# A nanobody against an RbsD/FucU family protein

A glutamine near the end of a helix marked this site on the target, an RbsD/FucU family protein from Shinella oryzae. The starting nanobody (VHH) gathered residues from CDR1 and CDR3 around it, while CDR2 reached the adjoining loops and a second helix.

Target sequence: MLIGIDPILTADLLHALKSMGHNDTIVIADRNFPASSLARRYLPLSGVDAPRVARAILSVMPLDEGPSPASAMTTAAADGRNAVTKELEQVVGQPLSLLTPPDFYAEATKAYMIVQSGEPRFYGNLILRKGVLPPQ

Starting nanobody: EVQLVESGGGLVQAGGSLRLSCAASGSTSDSLSWRWYRQAPGKQRELVASINFIGRTYYVDSVKGRFTISRDNAENTLYLQMNSLKPEDTAVYYCWDIDGENPDIEYWGQGTQVTVSS

Predicted structure:
């Protein structure tokens, strides 16, 4: 364990987050997502839900400052959101771009890593784009 | 249960400044994200600004550069510093949070009126 580091951030996850460059993405997927088949790099974290994984990643990874730094999978609800979408928005701290499942899958194949959480709720999927640390 | 109480609204001339406060009380004070919304007459409530658990801020374009959101976790209070106010900023401003254990439960304050005269 490390002082000041969220215990969800395993050695493999920290290595991936450190290795990612500006505009690389990481996907946090629900338990039903085809993560192993789509991922360039696959990491299971089945003991935690998607918002918990997102909180851990965002505690150390800068988020991009551009127009769509975070995307979620749209649902069948009128506004495209459900309970897990709203929790993910809460963690990120801004509105999420909503992608259809096909568009989400397409973006997921480009991600540096897909982390498969134990999230049991449908559509509990998030894409985060790594930003930069400012010069001072 | 969480209660949110806004204060600091009032009448101000265009170009002026106001500072809004939202005092939170109740359980789960470790909010992951706090937000300010506003509602102008005849319009739907719209997001103005948010601040998350690590201090990352977000602003809608119409207020970016003029408004500053901040939080004081020791006092469990959310702030909105509003500078360079315009008549278009006239609205009731609401503090918003969600329950820490059930994200389907939303908490809203009663709102504070901001009126910007030309």
């Amino acid at each position: 364990m490390l002082i000041g580091i969220d215990p969800i951030l395993t050695a493999d996850l920290l290595h991936a987050l450190k290795s990612m460059g500006h505009n690389d993405t990481i996907v946090i997927a629900d338990r039903n997502f085809p993560a192993s088949s789509l991922a360039r790099r696959y990491l299971p974290l089945s003991g935690v839900d998607a918002p918990r994984v997102a909180r851990a990643i965002l505690s150390v990874m800068p988020l991009d400052e551009g127009p769509s730094p975070a995307s979620a999978m749209t649902t069948a609800a009128a506004d495209g959101r459900n309970a897990v979408t709203k929790e993910l928005e809460q963690v990120v701290g801004q509105p999420l771009s909503l992608l259809t499942p096909p568009d989400f899958y397409a973006e997921a194949t480009k991600a540096y890593m897909i982390v498969q959480s134990g999230e049991p709720r449908f559509y509990g999927n998030l894409i985060l784009r790594k930003g930069v640390l400012p010069p001072q | 249960e969480v209660q949110l109480v806004e204060s600091g609204g009032g009448l101000v001339q265009a170009g002026g400044s106001l500072r809004l406060s939202c005092a939170a009380s109740g359980s789960t004070s470790d909010s992951l994200s706090w937000r300010w919304y506003r509602q102008a007459p005849g319009k739907q409530r719209e997001l103005v600004a948010s601040i998350n658990f690590i201090g990352r801020t977000y602003y809608v374009d119409s207020v970016k550069g003029r408004f500053t959101i901040s939080r004081d976790n020791a006092e469990n209070t959310l702030y909105l510093q509003m500078n360079s106010l315009k008549p278009e900023d006239t609205a009731v401003y609401y503090c918003w949070d969600i329950d820490g254990e059930n994200p389907d439960i939303e908490y809203w304050g009663q709102g504070t009126q901001v009126t910007v005269s030309s």

All structures and binding outcomes here were predicted, not measured. Numbering is sequential along each chain, not an antibody scheme. Each trial made one swap in the reference, meaning the best design up to that point.

## Trial 1: I98T

The binder's Ile98, in CDR3, rested against that glutamine, the target's Gln90. With I98T installed, predicted binding was about the same, and the reference stood. Threonine only grazed Gln90, while the binder's Leu32 gained contact with the target's Val91, perhaps offsetting the loss.

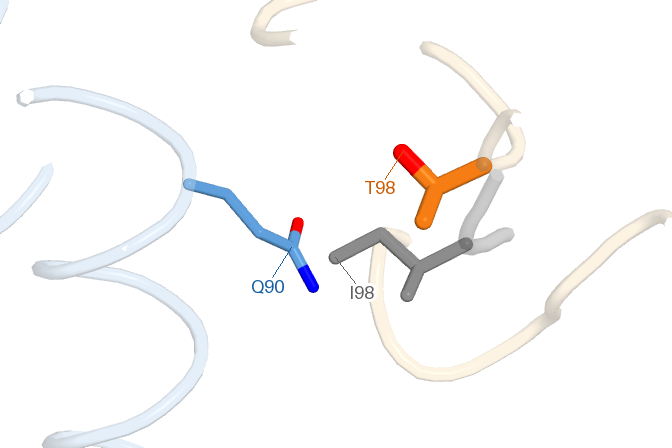
I98T beside the target's Gln90, with the old side chain gray, the new one orange and target residues blue. The close-ups each come from a single predicted structure, whose polar contacts are dashed; only those that persist from model to model count as bonds in the text.

## Trial 2: N102D

The binder's Asn102, in CDR3, had no lasting contact with the target. N102D strengthened predicted binding and was carried forward. Aspartate made no lasting contact either, so the interface did not explain the gain.

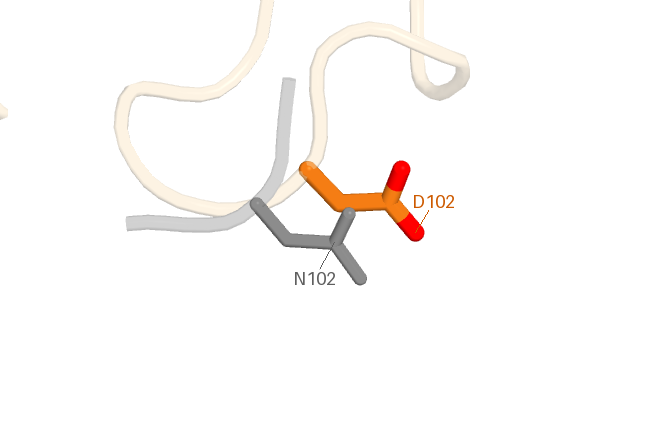
N102D, with no target residue close enough to draw.

## Trial 3: W34M

The binder's Trp34, in CDR1, did not engage the target. The W34M variant was predicted to bind better and became the reference. Methionine also stayed clear, but the binder's Ile54 now met the target's Leu58. A smaller, more flexible side chain may have let the neighboring loops settle differently.

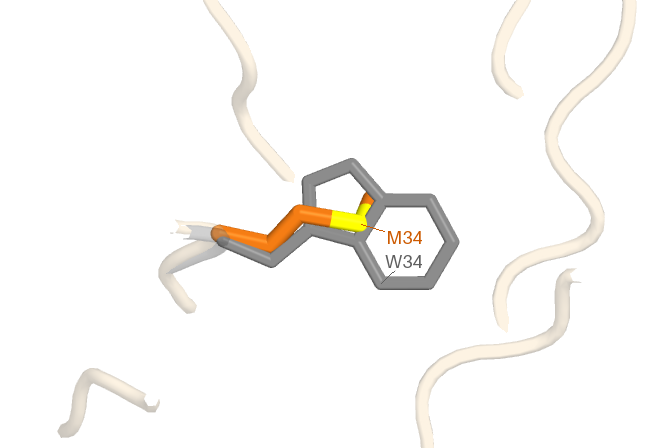
W34M, with no target residue within drawing range.

## Trial 4: Y58G

The binder's Tyr58, in CDR2, lay against the target's loop residues Gln94 and Pro95. Y58G was predicted to be highly detrimental to binding and was dropped. The model could no longer place the binder reliably. Aromatic rings stack well on proline, and glycine probably left that surface uncovered.

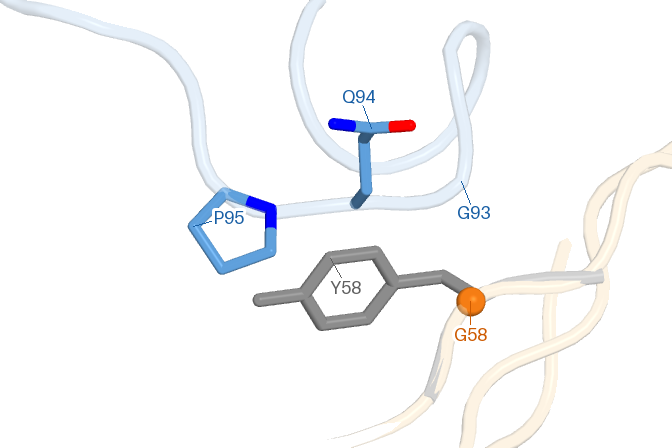
Y58G laid onto the earlier pose, with the target's Gly93, Gln94 and Pro95.

## Trial 5: R56N

The binder's Arg56, in CDR2, touched the target's Leu63 and hydrogen-bonded to Gln94 and the backbone of Asp64. By prediction, R56N bound worse than the reference and was discarded. Asparagine held no stable contact, and was probably too short to bridge the two target loops.

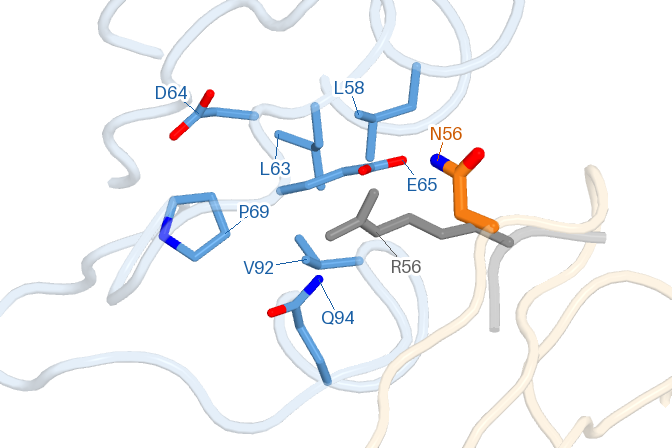
R56N among target residues including Leu63, Asp64, Glu65 and Gln94.

## Trial 6: F53G

The binder's Phe53, in CDR2, sat against the target's Arg55 and Val91, one from each helix. The F53G variant was expected to bind far more weakly and was not kept. No dependable binding orientation emerged, suggesting that the ring anchored the binder between the helices.

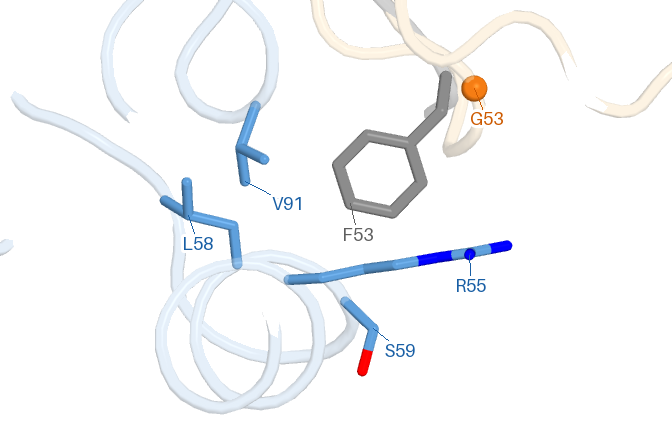
F53G with the target's Arg55, Leu58, Ser59 and Val91.

## Trial 7: R35S

The binder's Arg35, in CDR1, formed a salt bridge with the target's Glu89 and a hydrogen bond with Gln90. With R35S installed, computed binding was roughly equivalent, so the reference stayed. Serine kept neither contact, and the binder's Ser50 lost its hydrogen bond to the target's Gly93 backbone. These links apparently added little net benefit, as can happen when water competes for polar groups.

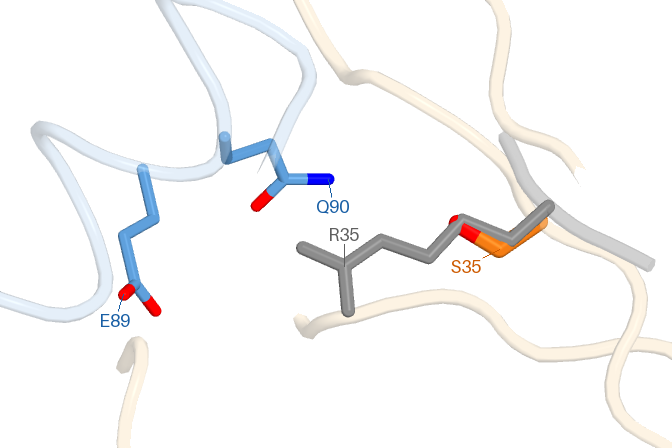
R35S near the target's Glu89 and Gln90.

## Trial 8: N52K

The binder's Asn52, in CDR2, hydrogen-bonded to the backbone of the target's Val91 and Val92 and leaned on Val92. N52K greatly weakened predicted binding and was set aside. The binder's placement became uncertain. A compact amide suits the exposed backbone at a helix end, where lysine was probably too long to fit.

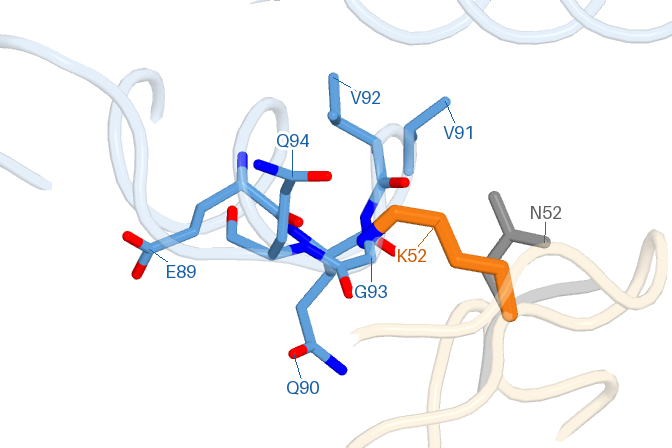
N52K laid onto the earlier pose, with the target's Glu89 through Gln94.

## Trial 9: P103V

The binder's Pro103, in CDR3, touched the target's Ala83 and Glu87. The P103V variant was modelled as a better binder and became the reference. Valine kept both contacts and added the target's Lys86. Its branched side chain probably covered more of this helix face, including the lysine's nonpolar stem.

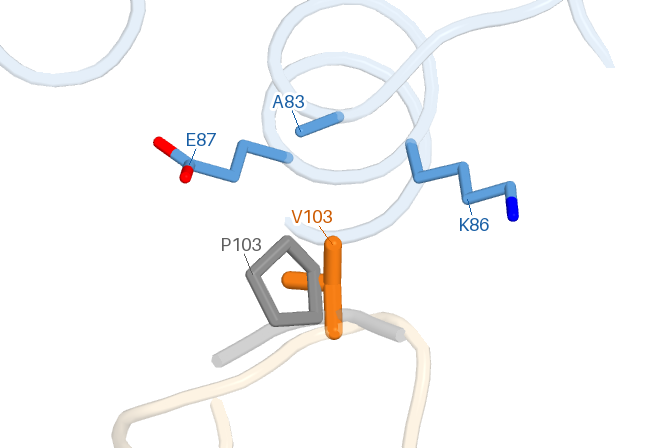
P103V against the target's Ala83, Lys86 and Glu87.

## Trial 10: S33N

The binder's Ser33, in CDR1, nestled against the target's Gln90 in a hydrogen-bond network involving both residues' backbones and side chains. S33N was predicted to harm binding severely and was rejected. Asparagine still touched Gln90 but lost the hydrogen bonds, and the binder's Trp96 lost contact with Gln90 too. The larger side chain likely upset a close fit.

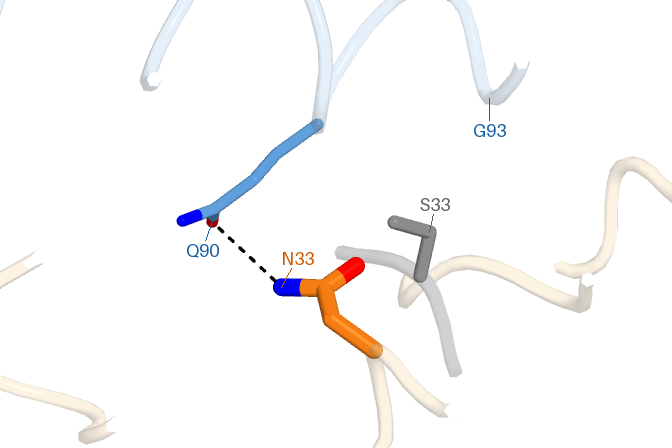
S33N with the target's Gln90 and Gly93.

## Trial 11: S33K

The binder's Ser33, with its bonds to the target's Gln90, was next swapped for lysine. Relative to the reference, S33K was predicted to bind far worse, and serine stayed. Lysine lost the Gln90 contacts and placed its positive charge near the target's Arg55. Those losses and the likely repulsion apparently outweighed a new contact between the binder's Phe53 and the target's Leu58.

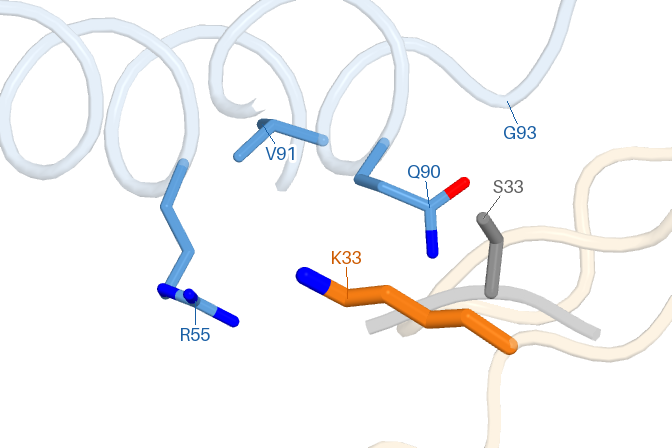
S33K with the target's Arg55, Gln90, Val91 and Gly93.

## Trial 12: I54V

The binder's Ile54, in CDR2, rested on the target's Ser59. The I54V variant bound more favorably in the prediction and was carried forward. Valine merely brushed the target's Leu58 and Ser59, but the binder's Phe53 reached Leu58 and its Arg56 gained a hydrogen bond to the target's Leu63 backbone. Trimming the side chain may have let these neighbors seat more closely.

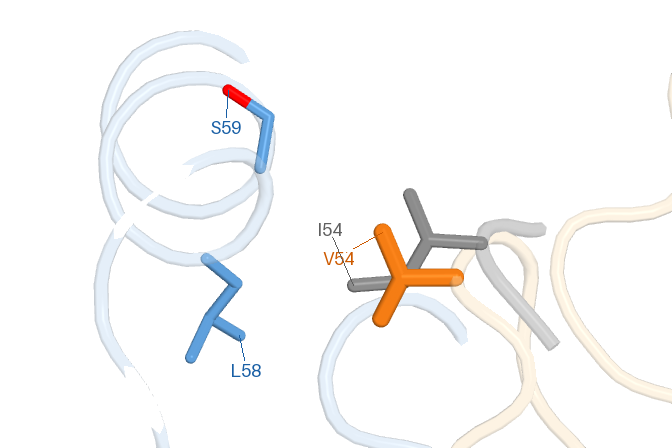
I54V beside the target's Leu58 and Ser59.

## Trial 13: V103L

The binder's Val103 covered the target's Ala83, Lys86 and Glu87. With V103L installed, predicted binding was far poorer, and valine was retained. Leucine touched only Glu87, and the binder's Asp104 came near that same negative residue. The binder also lost hydrogen bonds from Ser33 to Gln90 and the salt bridge from Arg35 to Glu89. The longer side chain probably shifted the binder on the helix.

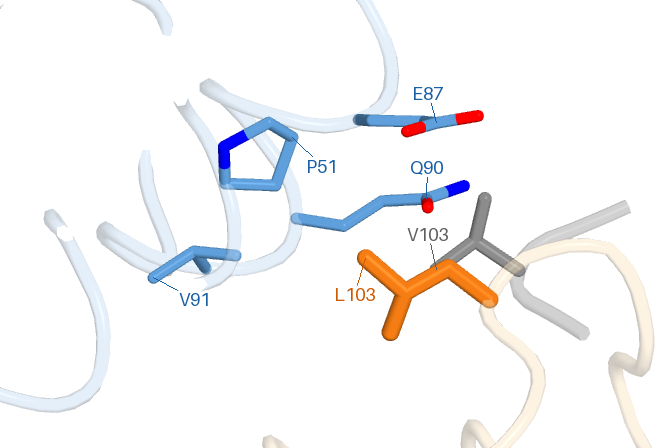
V103L, with the old binder laid onto the new pose, near the target's Pro51, Glu87, Gln90 and Val91.

## Trial 14: S50P

The binder's Ser50, in CDR2, hydrogen-bonded to the target's Gly93 backbone. S50P sharply weakened computed binding and was dropped. The modelled complex had no trustworthy arrangement. Since that bond had vanished harmlessly with R35S, the likelier cause was proline distorting the strand leading into the CDR2 loop.

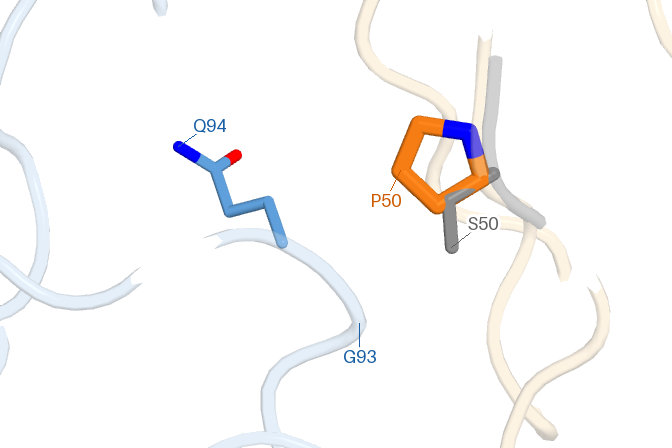
S50P near the target's Gly93 and Gln94.

## Trial 15: S33G

In this reference, the binder's Ser33 hydrogen-bonded to both the backbone and side chain of the target's Gln90. The S33G variant was predicted to be a far worse binder and was discarded. Glycine bonded to Gln90 only through its own backbone. The binder's Leu32 gained contact with Gln90, but its Arg35 lost the target's Glu89 and its Val103 lost Lys86. Small size alone seemed insufficient without serine's hydroxyl.

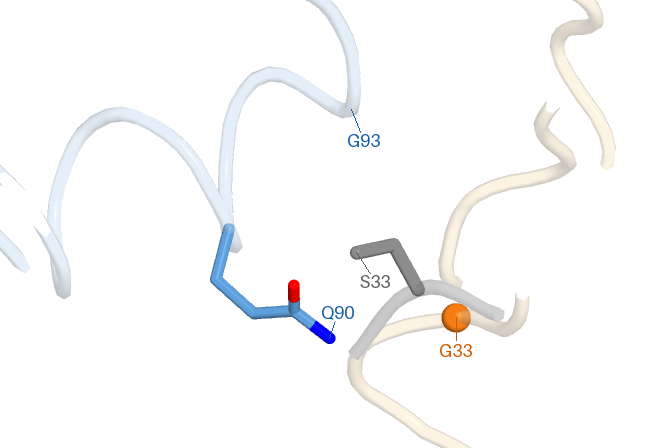
S33G with the target's Gln90 and Gly93.

## Trial 16: I98V

The binder's Ile98 still lay against the target's Gln90. I98V was predicted to benefit binding and became the reference. Valine kept the contact, and the binder's Leu32 also closed onto Gln90. A smaller nonpolar side chain may have made room while preserving the packing that polar threonine, in an earlier background, had mostly given up.

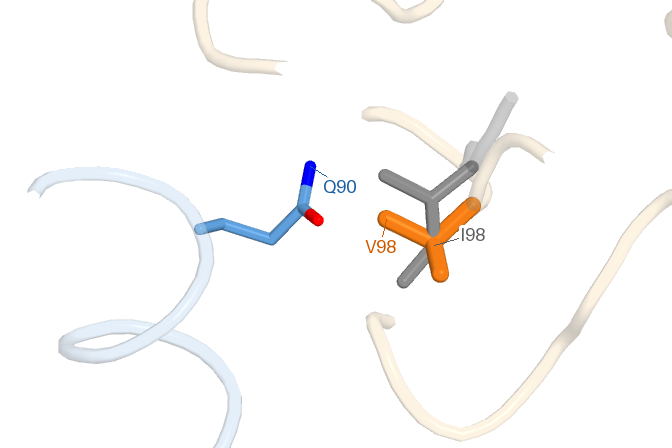
I98V against the target's Gln90.

## Trial 17: F53N

The binder's Phe53 now contacted the target's Arg55, Leu58 and Val91. Relative to the reference, F53N was expected to bind far worse and was not adopted. As with glycine, the binder found no convincing position. A small polar amide probably could not replace a ring lying on aliphatic side chains and an arginine.

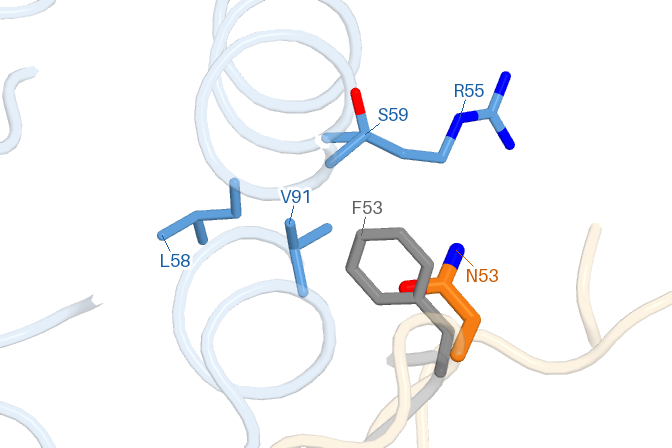
F53N with the target's Arg55, Leu58, Ser59 and Val91.

## The resulting design

The best design overall was W34M/I54V/I98V/N102D/P103V. It was predicted to bind far better than the start, with a confidently modelled interface. That model also showed salt bridges from the binder's Arg56 to the target's Glu65 and from its Asp104 to the target's Lys86.

Final nanobody: EVQLVESGGGLVQAGGSLRLSCAASGSTSDSLSMRWYRQAPGKQRELVASINFVGRTYYVDSVKGRFTISRDNAENTLYLQMNSLKPEDTAVYYCWDVDGEDVDIEYWGQGTQVTVSS

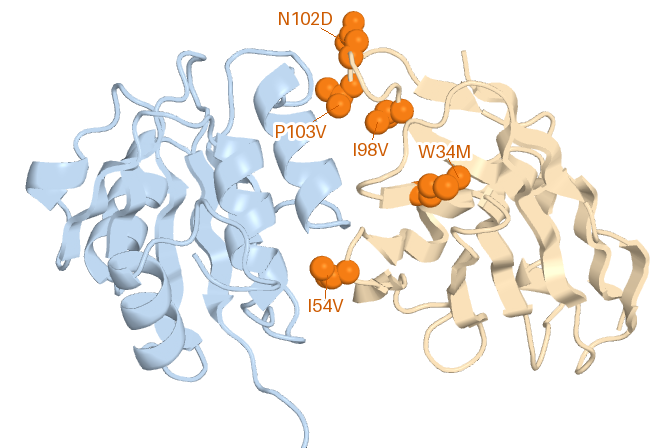
The whole final complex, with the target pale blue, the binder pale orange and side chains that differ from the start as orange spheres.

## What this target wants

The predictions favored a close fit around the target's Gln90, with the binder's Ser33 supplying a small hydrogen-bonding side chain and Leu32, Trp96 and Val98 surrounding the glutamine. In CDR2 they favored the aromatic Phe53 on the target's Arg55, Leu58 and Val91, and Tyr58 on its Gln94 and Pro95. They also favored the compact Asn52 at the helix end and the long Arg56 reaching the target's Leu63 to Glu65 loop.

Valine was preferred at binder positions 54, 98 and 103. Met34 and Asp102 helped predicted binding without steady target contact, while Arg35's salt bridge appeared dispensable.

In the binder, the predictions argued against replacing Ser33, removing the ring at 53 or 58, or shortening Arg56. They also disfavored lysine at 52, leucine at 103 and proline at 50. Swaps that brought like charges near the target's Arg55 or Glu87 fared poorly, though both also cost hydrogen bonds to Gln90.